# Replacements at an antibody interface with a 4Fe-4S dicluster domain protein

The surface covered by the binder combines a cysteine-bearing loop, short helices and neighboring strands, with charged side chains bordering nonpolar ones. It belongs to a 4Fe-4S dicluster domain protein from Malacoplasma, and the binder is an antibody Fv. All complexes here are modeled, so structures and binding outcomes alike are predictions, not measurements.

Target: MKTEERLLAVTDQNKCEGCKMCINVCPTNSIRIVNNKSIIDDTCIACGACVNICPKEAIDLKMVITKIDE

Starting design: VH: EVQLVESGGGLVQPGGSLRLSCATSGYTYEYYNLHWMRQAPGKGLEWVAGITYADSYASYADSVKGRFTISVDKSKNTLYLQMNSLRAEDTAVYYCARYNYGRRSRKGLRKMVWGQGTLVTVSS VL: DIQMTQSPSSLSASVGDRVTITCRASQDIYDNLNWYQQKPGKAPKLLIYYASTLQSGVPSRFSGSGSGTDYTLTISSLQPEDFATYYCQQAVKYLWTFGAGTKVEIK

The predicted pose of the binder on its target:
Amino acid sequence: MKTEERLLAVTDQNKCEGCKMCINVCPTNSIRIVNNKSIIDDTCIACGACVNICPKEAIDLKMVITKIDE
Amino acid sequence: EVQLVESGGGLVQPGGSLRLSCATSGYTYEYYNLHWMRQAPGKGLEWVAGITYADSYASYADSVKGRFTISVDKSKNTLYLQMNSLRAEDTAVYYCARYNYGRRSRKGLRKMVWGQGTLVTVSS
Amino acid sequence: DIQMTQSPSSLSASVGDRVTITCRASQDIYDNLNWYQQKPGKAPKLLIYYASTLQSGVPSRFSGSGSGTDYTLTISSLQPEDFATYYCQQAVKYLWTFGAGTKVEIK
């Protein structure tokens, strides 16, 4: 198993109110709603569409550690 | 100020190849995505291809898929469009563009910046 | 692909007129709608993004409205420099599409 640092979208759970607008703009379908909050997985391509659309400004791009399939 | 300058257009025969360049200048803190659009003579605007800055994830219009390749050289701040197997219907002015993204509260940022275009003519 | 249907294809108007251009998307685009102005031989100029947000430096006589699939560009009092072709464009998906354009001509 290998890991890498990647720039991905990350939701601030305190700001997100579950409006689902981010799901509809994600080109890679990387976003789900869990407990009325958006969660972005590692298929995200850091395009910024969800950052731009979020009415609560709950989403930012951050460097995270992800798994690489091997 | 952000500016984009296209180059590499010209006359080429059907089946030929051309590489377009788009030199970008000006920096912002916010991340951005880069795009190529085109406009055939007397016609409307058409999106051709886009690439994410962060992952270099490329997408293409169906009309160019398999023939065109978008790429970016981050060290030179230059966007490229490699066009192969050119057809008469690819004749157009090609524009590069930068789409700036960030939080809605960011003010004063030019959301979309276009270059001035470069003409590609595909003709026998 | 999201199809953008723009109407009318052309219109004639006089200086001072109120002009309305409409754009309909084939599916919900969640306000991810840009409006551009283009004059012959020039690159398009962004007027409005996110359906109703005026780009810095654009005169306040331009406004955008709408939601869902139906969007409108309004010029409240047409000026001589506003005779141009106008395009809508969806930016909801990475694969962007444009309307066919509306040519605004002097009457």
């Amino acid at each position: 198993m290998k890991t890498e640092e990647r720039l991905l979208a990350v939701t601030d759970q305190n700001k997100c109110e579950g409006c689902k607008m981010c799901i509809n703009v994600c080109p890679t379908n990387s976003i789900r709603i869990v407990n009325n909050k958006s969660i972005i997985d590692d298929t995200c391509i850091a395009c910024g569409a969800c950052v731009n659309i979020c009415p609560k400004e709950a989403i930012d791009l951050k460097m995270v550690i992800t798994k690489i399939d091997e | 100020e952000v500016q984009l300058v296209e180059s590499g257009g010209g006359l080429v025969q059907p089946g030929g190849s051309l590489r377009l360049s788009c030199a970008t200048s000006g920096y912002t803190y916010e991340y951005y995505n880069l795009h190529w659009m085109r406009q055939a003579p007397g016609k409307g605007l058409e999106w051709v291809a886009g690439i994410t800055y962060a992952d270099s994830y490329a997408s293409y219009a169906d009309s160019v898929k398999g023939r065109f390749t978008i790429s970016v050289d981050k060290s030179k701040n230059t966007l490229y469009l490699q066009m192969n197997s050119l057809r008469a219907e690819d004749t157009a002015v090609y524009y590069c563009a930068r789409y700036n993204y960030g939080r809605r509260s960011r003010k004063g940022l030019r959301k979309m910046v276009w270059g001035q275009g470069t003409l590609v003519t595909v003709s026998s | 692909d999201i199809q953008m249907t723009q109407s009318p294809s052309s219109l004639s108007a006089s200086v001072g007129d109120r002009v309305t251009i409409t754009c309909r998307a084939s599916q919900d685009i969640y306000d991810n709608l840009n409006w551009y102005q283009q004059k012959p031989g020039k690159a398009p100029k962004l007027l409005i993004y996110y359906a109703s947000t005026l780009q810095s430096g654009v005169p306040s006589r331009f406004s955008g409205s709408g939601s869902g699939t139906d969007y409108t560009l309004t010029i409240s009092s047409l000026q001589p420099e506003d005779f141009a072709t106008y395009y809508c464009q969806q930016a909801v998906k990475y694969l962007w599409t444009f309307g066919a354009g509306t040519k605004v001509e002097i009457k």

Numbering is sequential along each chain. Each mutant is made from, and compared with, the working design, the best found up to that point.

## Heavy-chain Thr52Leu+Asp55Trp+Arg103His+Arg104Trp

Predicted binding is reduced for this mutant. In the working design, CDR-H2 Thr52 rests on target Ile45 and Cys47, and Asp55 pairs with target Arg6. The CDR-H3 arginines both hydrogen-bond to target Glu57, and Arg103 also pairs with Asp60. The mutant cannot be placed reliably, and no single replacement can be blamed.

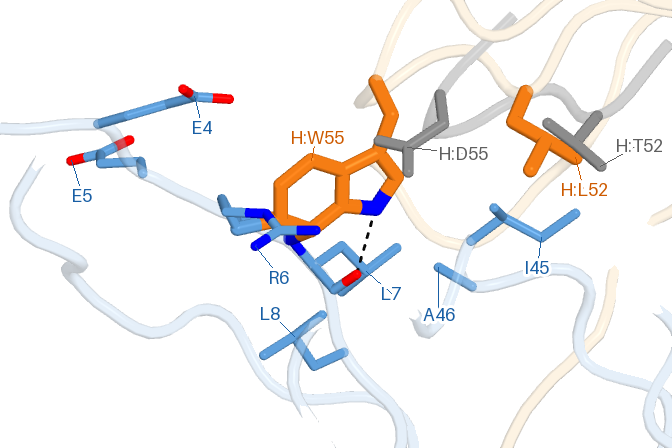
Heavy-chain Asp55Trp and Thr52Leu near target Arg6, Leu7 and Ile45, with old side chains gray, new ones orange and target residues blue. Only one of the repeated predictions is pictured each time, with dashes for its possible hydrogen bonds; the text follows the consensus of the predictions, so the two can differ.

## Heavy-chain Gly102Leu

This replacement leaves predicted binding essentially unchanged. Leucine, like glycine, only grazes target Val51 and Asn52, while neighboring heavy-chain Tyr101 trades target Leu61 for Ala49. The added bulk apparently finds little to pack against, and glycine stays.

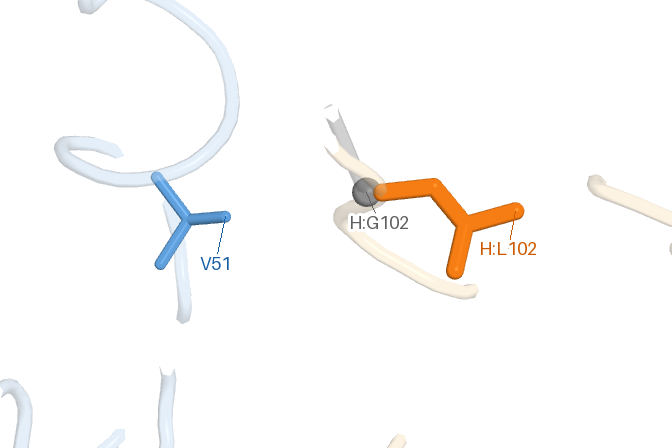
Heavy-chain Gly102Leu beside target Val51.

## Heavy-chain Tyr31Asp

The calculation disfavors aspartate here. Tyr31 in CDR-H1 lies against target Leu7 and Leu61, whereas the mutant has no dependable pose. A short, charged side chain probably covers these leucines poorly and may be repelled by target Asp60.

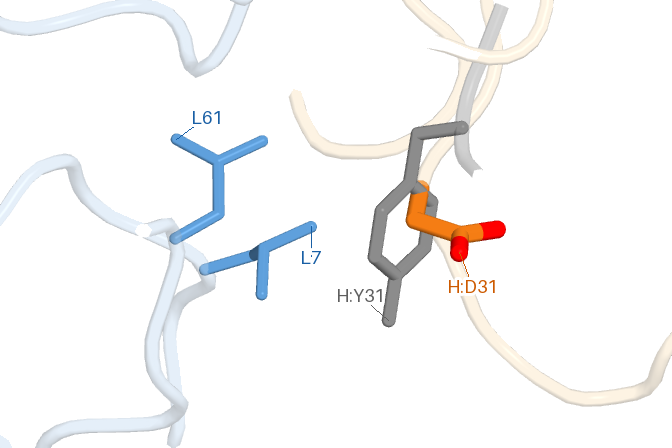
Heavy-chain Tyr31Asp with target Leu7 and Leu61.

## Heavy-chain Asn33Ser

Predicted binding is much weaker with serine. Asn33 in CDR-H1 packs against target Cys47 and hydrogen-bonds to its backbone. The mutant's placement is uncertain, but serine is plausibly too short to preserve that arrangement.

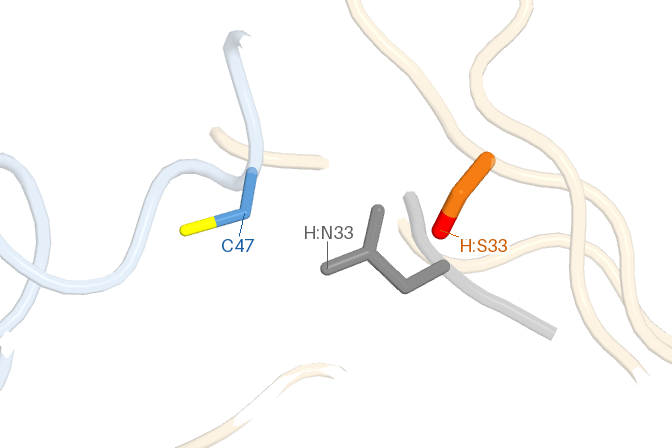
Heavy-chain Asn33Ser beside target Cys47.

## Heavy-chain Tyr101Leu+Arg104Lys+Ser105Asp and light-chain Lys93Pro

This combination is disfavored by the calculation. Heavy-chain Tyr101 covers target Cys47, Gly48 and Leu61, Arg104 and Ser105 bond to target Glu57, and light-chain Lys93 only brushes the surface. No clear pose emerges for the mutant. Losing the ring or placing an acid beside Glu57 could each be costly, but the effects cannot be separated.

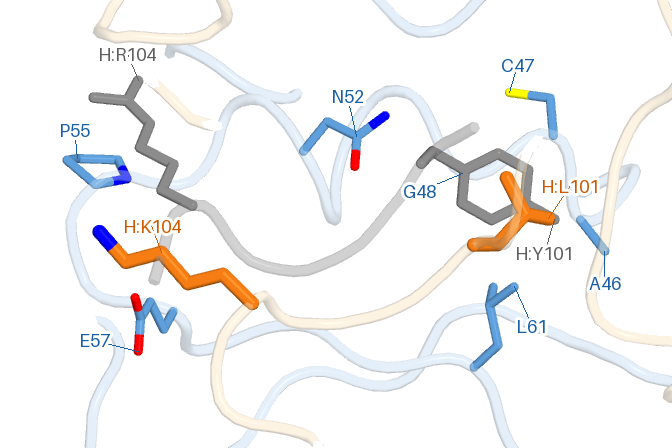
Heavy-chain Tyr101Leu and Arg104Lys with target Cys47, Gly48, Glu57 and Leu61.

## Heavy-chain Arg104Leu

Leucine at this CDR-H3 position reduces predicted binding. Arg104 hydrogen-bonds to the backbone of target Ile53 and, through its own backbone, to Glu57. The mutant's contacts are unresolved, although losing a long, positive hydrogen-bond donor near a glutamate is a reasonable explanation.

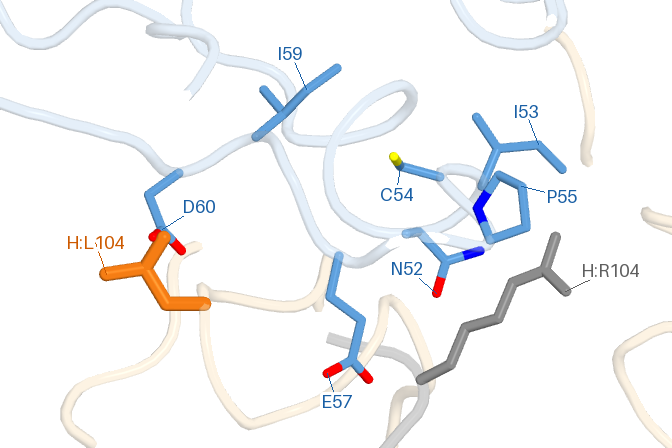
Heavy-chain Arg104Leu, laid onto the earlier design's pose, near target Ile53 and Glu57.

## Heavy-chain Asp55Gly

Predicted binding is about the same with glycine. The salt bridge to target Arg6 and the packing on Ile45 both disappear, and Gly55 makes no lasting contact. The charge pair therefore seems to contribute little, perhaps because water competes for it. The working design keeps Asp55.

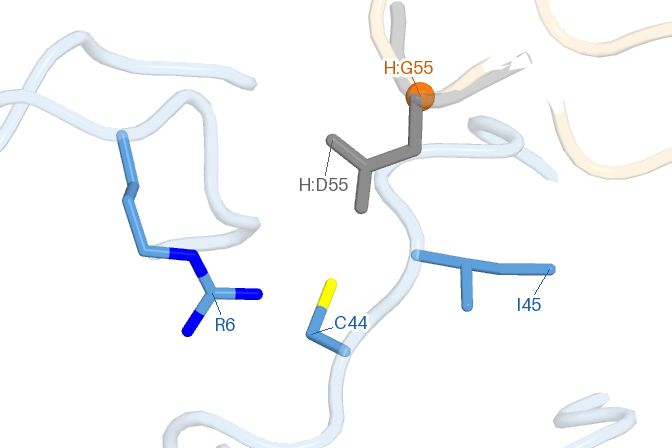
Heavy-chain Asp55Gly near target Arg6 and Ile45.

## Heavy-chain Gly102Tyr+Arg103Lys+Ser105Ala and light-chain Tyr30Phe

Together these replacements weaken predicted binding. They remove the hydroxyls of heavy-chain Ser105 and light-chain Tyr30, residues that hydrogen-bond to target Glu57 and Asn24, respectively. They also add bulk near target Val51 and alter the partner of Asp60. With the modeled pose in doubt, the cause remains open.

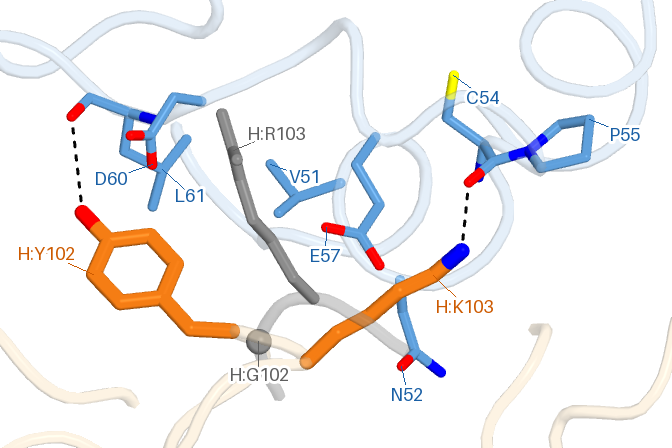
Heavy-chain Arg103Lys and Gly102Tyr with target Val51, Asn52, Glu57 and Asp60.

## Heavy-chain Tyr101Thr

Threonine is disfavored by the calculation. Tyr101 in CDR-H3 hydrogen-bonds to the backbone of target Ala46 and spans Cys47, Gly48 and Leu61. The mutant finds no convincing placement; threonine retains a hydroxyl but probably lacks the reach and breadth to cover this patch.

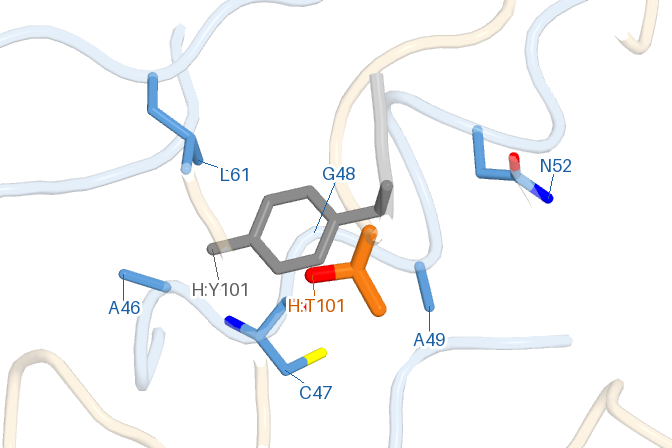
Heavy-chain Tyr101Thr, laid onto the earlier design's pose, near target Ala46, Cys47, Gly48 and Leu61.

## Heavy-chain Tyr101Phe

Predicted binding is greatly improved, and Phe101 enters the working design. The ring gives up the bond to target Ala46, keeps Cys47, Gly48 and Leu61, and adds Val51. Heavy-chain Thr52 gains a hydrogen bond to the backbone of target Ile45, while bonds from CDR-H3 to target Asn52 and Glu57 are rearranged or lost. The patch appears to suit a wholly nonpolar ring, possibly because burying the hydroxyl costs more than its bond returns.

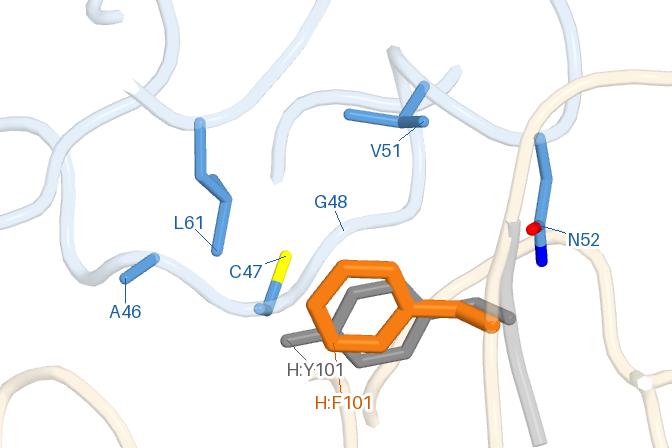
Heavy-chain Tyr101Phe among target Cys47, Gly48, Val51 and Leu61.

## Heavy-chain Tyr31Arg

The calculation favors arginine, which is carried forward. Tyr31 by now touches only target Leu61. Arg31 preserves that packing, hydrogen-bonds to the Leu61 backbone and forms a salt bridge with target Asp60, which heavy-chain Arg103 relinquishes. Given the aspartate result, this position seems to suit a long side chain with a positive tip.

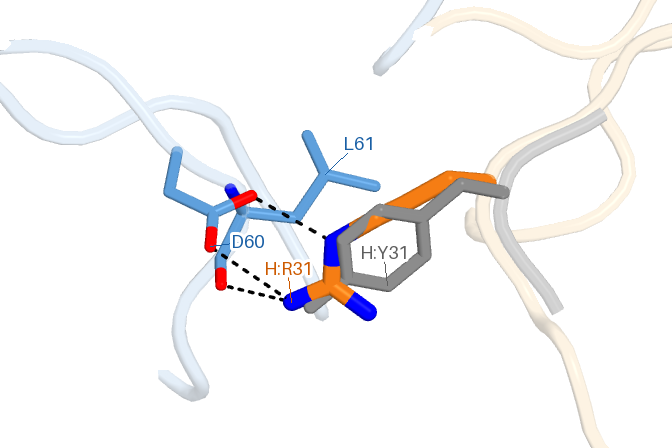
Heavy-chain Tyr31Arg with target Asp60 and Leu61.

## Light-chain Asn32Phe

There is no appreciable change in predicted binding. Asn32 in CDR-L1 has no persistent contact, whereas phenylalanine packs against target Asn52 and Ile53. Heavy-chain Arg110 meanwhile loses its hydrogen bonds to target Asn52, which may cancel the gain. The working design is left as it is.

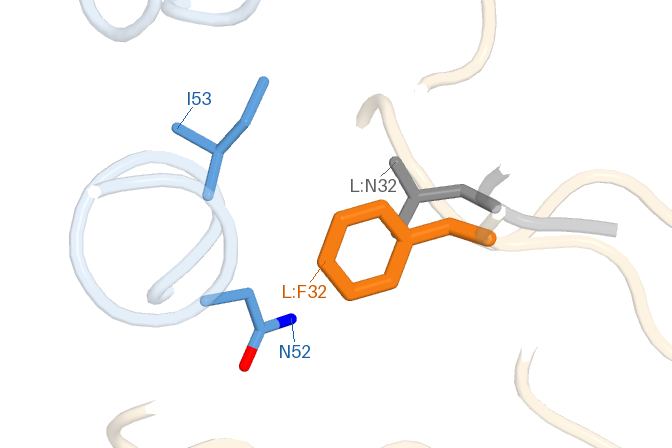
Light-chain Asn32Phe near target Asn52 and Ile53, with the old binder laid onto the new pose.

## Light-chain Tyr94Asn

With asparagine in this CDR-L3 position, predicted binding is weaker. Tyr94 lies on target Ile45 and Cys47; Asn94 keeps Ile45 but exchanges Cys47 for Pro27. Heavy-chain Tyr99 also loses its bond to target Asn52. A small amide probably covers the nonpolar loop less well than a ring.

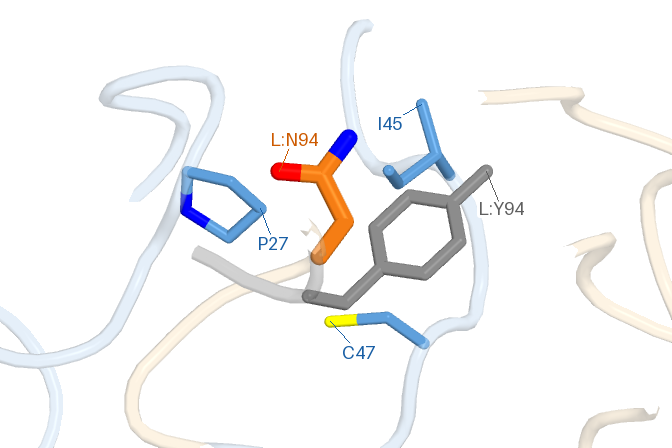
Light-chain Tyr94Asn with target Pro27, Ile45 and Cys47.

## Heavy-chain Asp55Gln+Arg103Trp and light-chain Tyr30His+Asn32Phe

Predicted binding is stronger, and the whole set joins the working design. Heavy-chain Gln55 exchanges the salt bridge with target Arg6 for a hydrogen bond, bonds to the Leu7 backbone, and extends its packing to Arg6, Leu8 and Ala46. Heavy-chain Trp103 removes a positive charge near target Lys15, lies across Glu57 and Asp60, and bonds to the Ile59 backbone.

Light-chain residue 30 shifts from target Asn24 and Val25 to Met21 and Ile53, and Phe32 again meets Asn52 and Ile53. Broader packing and less repulsion may both help, but no replacement can be credited individually, and Phe32 alone makes no clear difference.

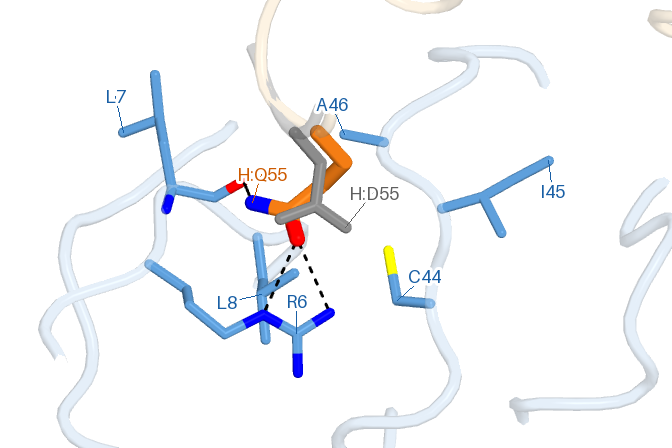
Heavy-chain Asp55Gln with target Arg6, Leu7, Leu8, Ile45 and Ala46.

## Heavy-chain Phe101Gln

This mutant is strongly disfavored by the calculation. Glutamine touches target Gly48 and Ala49 but abandons Cys47, Val51 and Leu61, and CDR-H2 loses packing on target Leu8 and Ala46. A flexible polar side chain seems a poor substitute for the ring, so Phe101 stays.

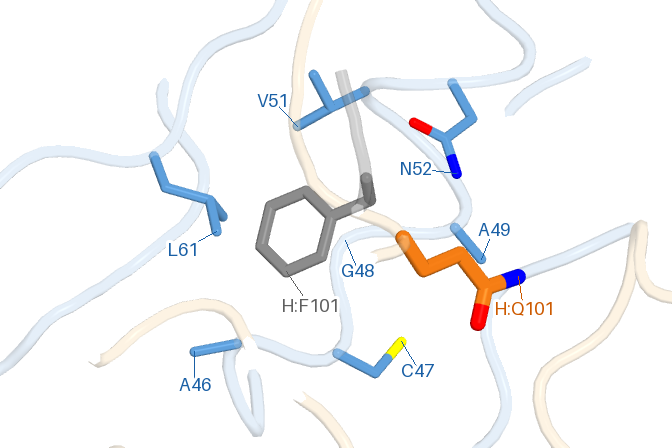
Heavy-chain Phe101Gln near target Cys47, Gly48, Ala49, Val51 and Leu61.

## The resulting design

The best design overall carries heavy-chain Tyr31Arg+Asp55Gln+Tyr101Phe+Arg103Trp and light-chain Tyr30His+Asn32Phe. Its interface is confidently modeled, and its predicted binding is much stronger than that of the starting design.

Final design: VH: EVQLVESGGGLVQPGGSLRLSCATSGYTYERYNLHWMRQAPGKGLEWVAGITYAQSYASYADSVKGRFTISVDKSKNTLYLQMNSLRAEDTAVYYCARYNFGWRSRKGLRKMVWGQGTLVTVSS VL: DIQMTQSPSSLSASVGDRVTITCRASQDIHDFLNWYQQKPGKAPKLLIYYASTLQSGVPSRFSGSGSGTDYTLTISSLQPEDFATYYCQQAVKYLWTFGAGTKVEIK

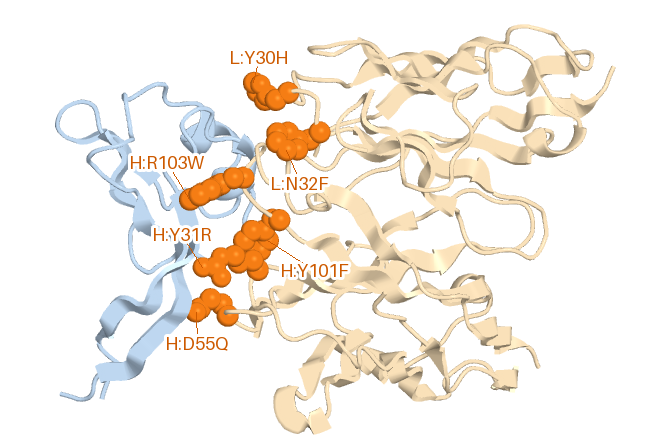
The final complex, with the target pale blue, the binder pale orange and side chains that differ from the start as orange spheres.

## What the target asks of a binder

The predictions favor an interface centered on target Cys47. Heavy-chain position 101 does best with a nonpolar aromatic ring reaching from there to Val51 and Leu61, supported by heavy-chain asparagine at 33 for the backbone hydrogen bond and light-chain tyrosine at 94 for packing. Toward the acidic border, the calculation prefers heavy-chain arginine at 31, paired with target Asp60, and at 104, beside Glu57. Heavy-chain Gln55 and Trp103 with light-chain His30 and Phe32 are favored only as a group.

The replacements to avoid, by these predictions, are small or flexible polar side chains at heavy-chain 101 and light-chain 94, and, in the heavy chain, serine at 33, aspartate at 31 and leucine at 104. Contacts alone are an unreliable guide: removing the salt bridge to target Arg6, or adding only a ring against Ile53, leaves predicted binding about where it was.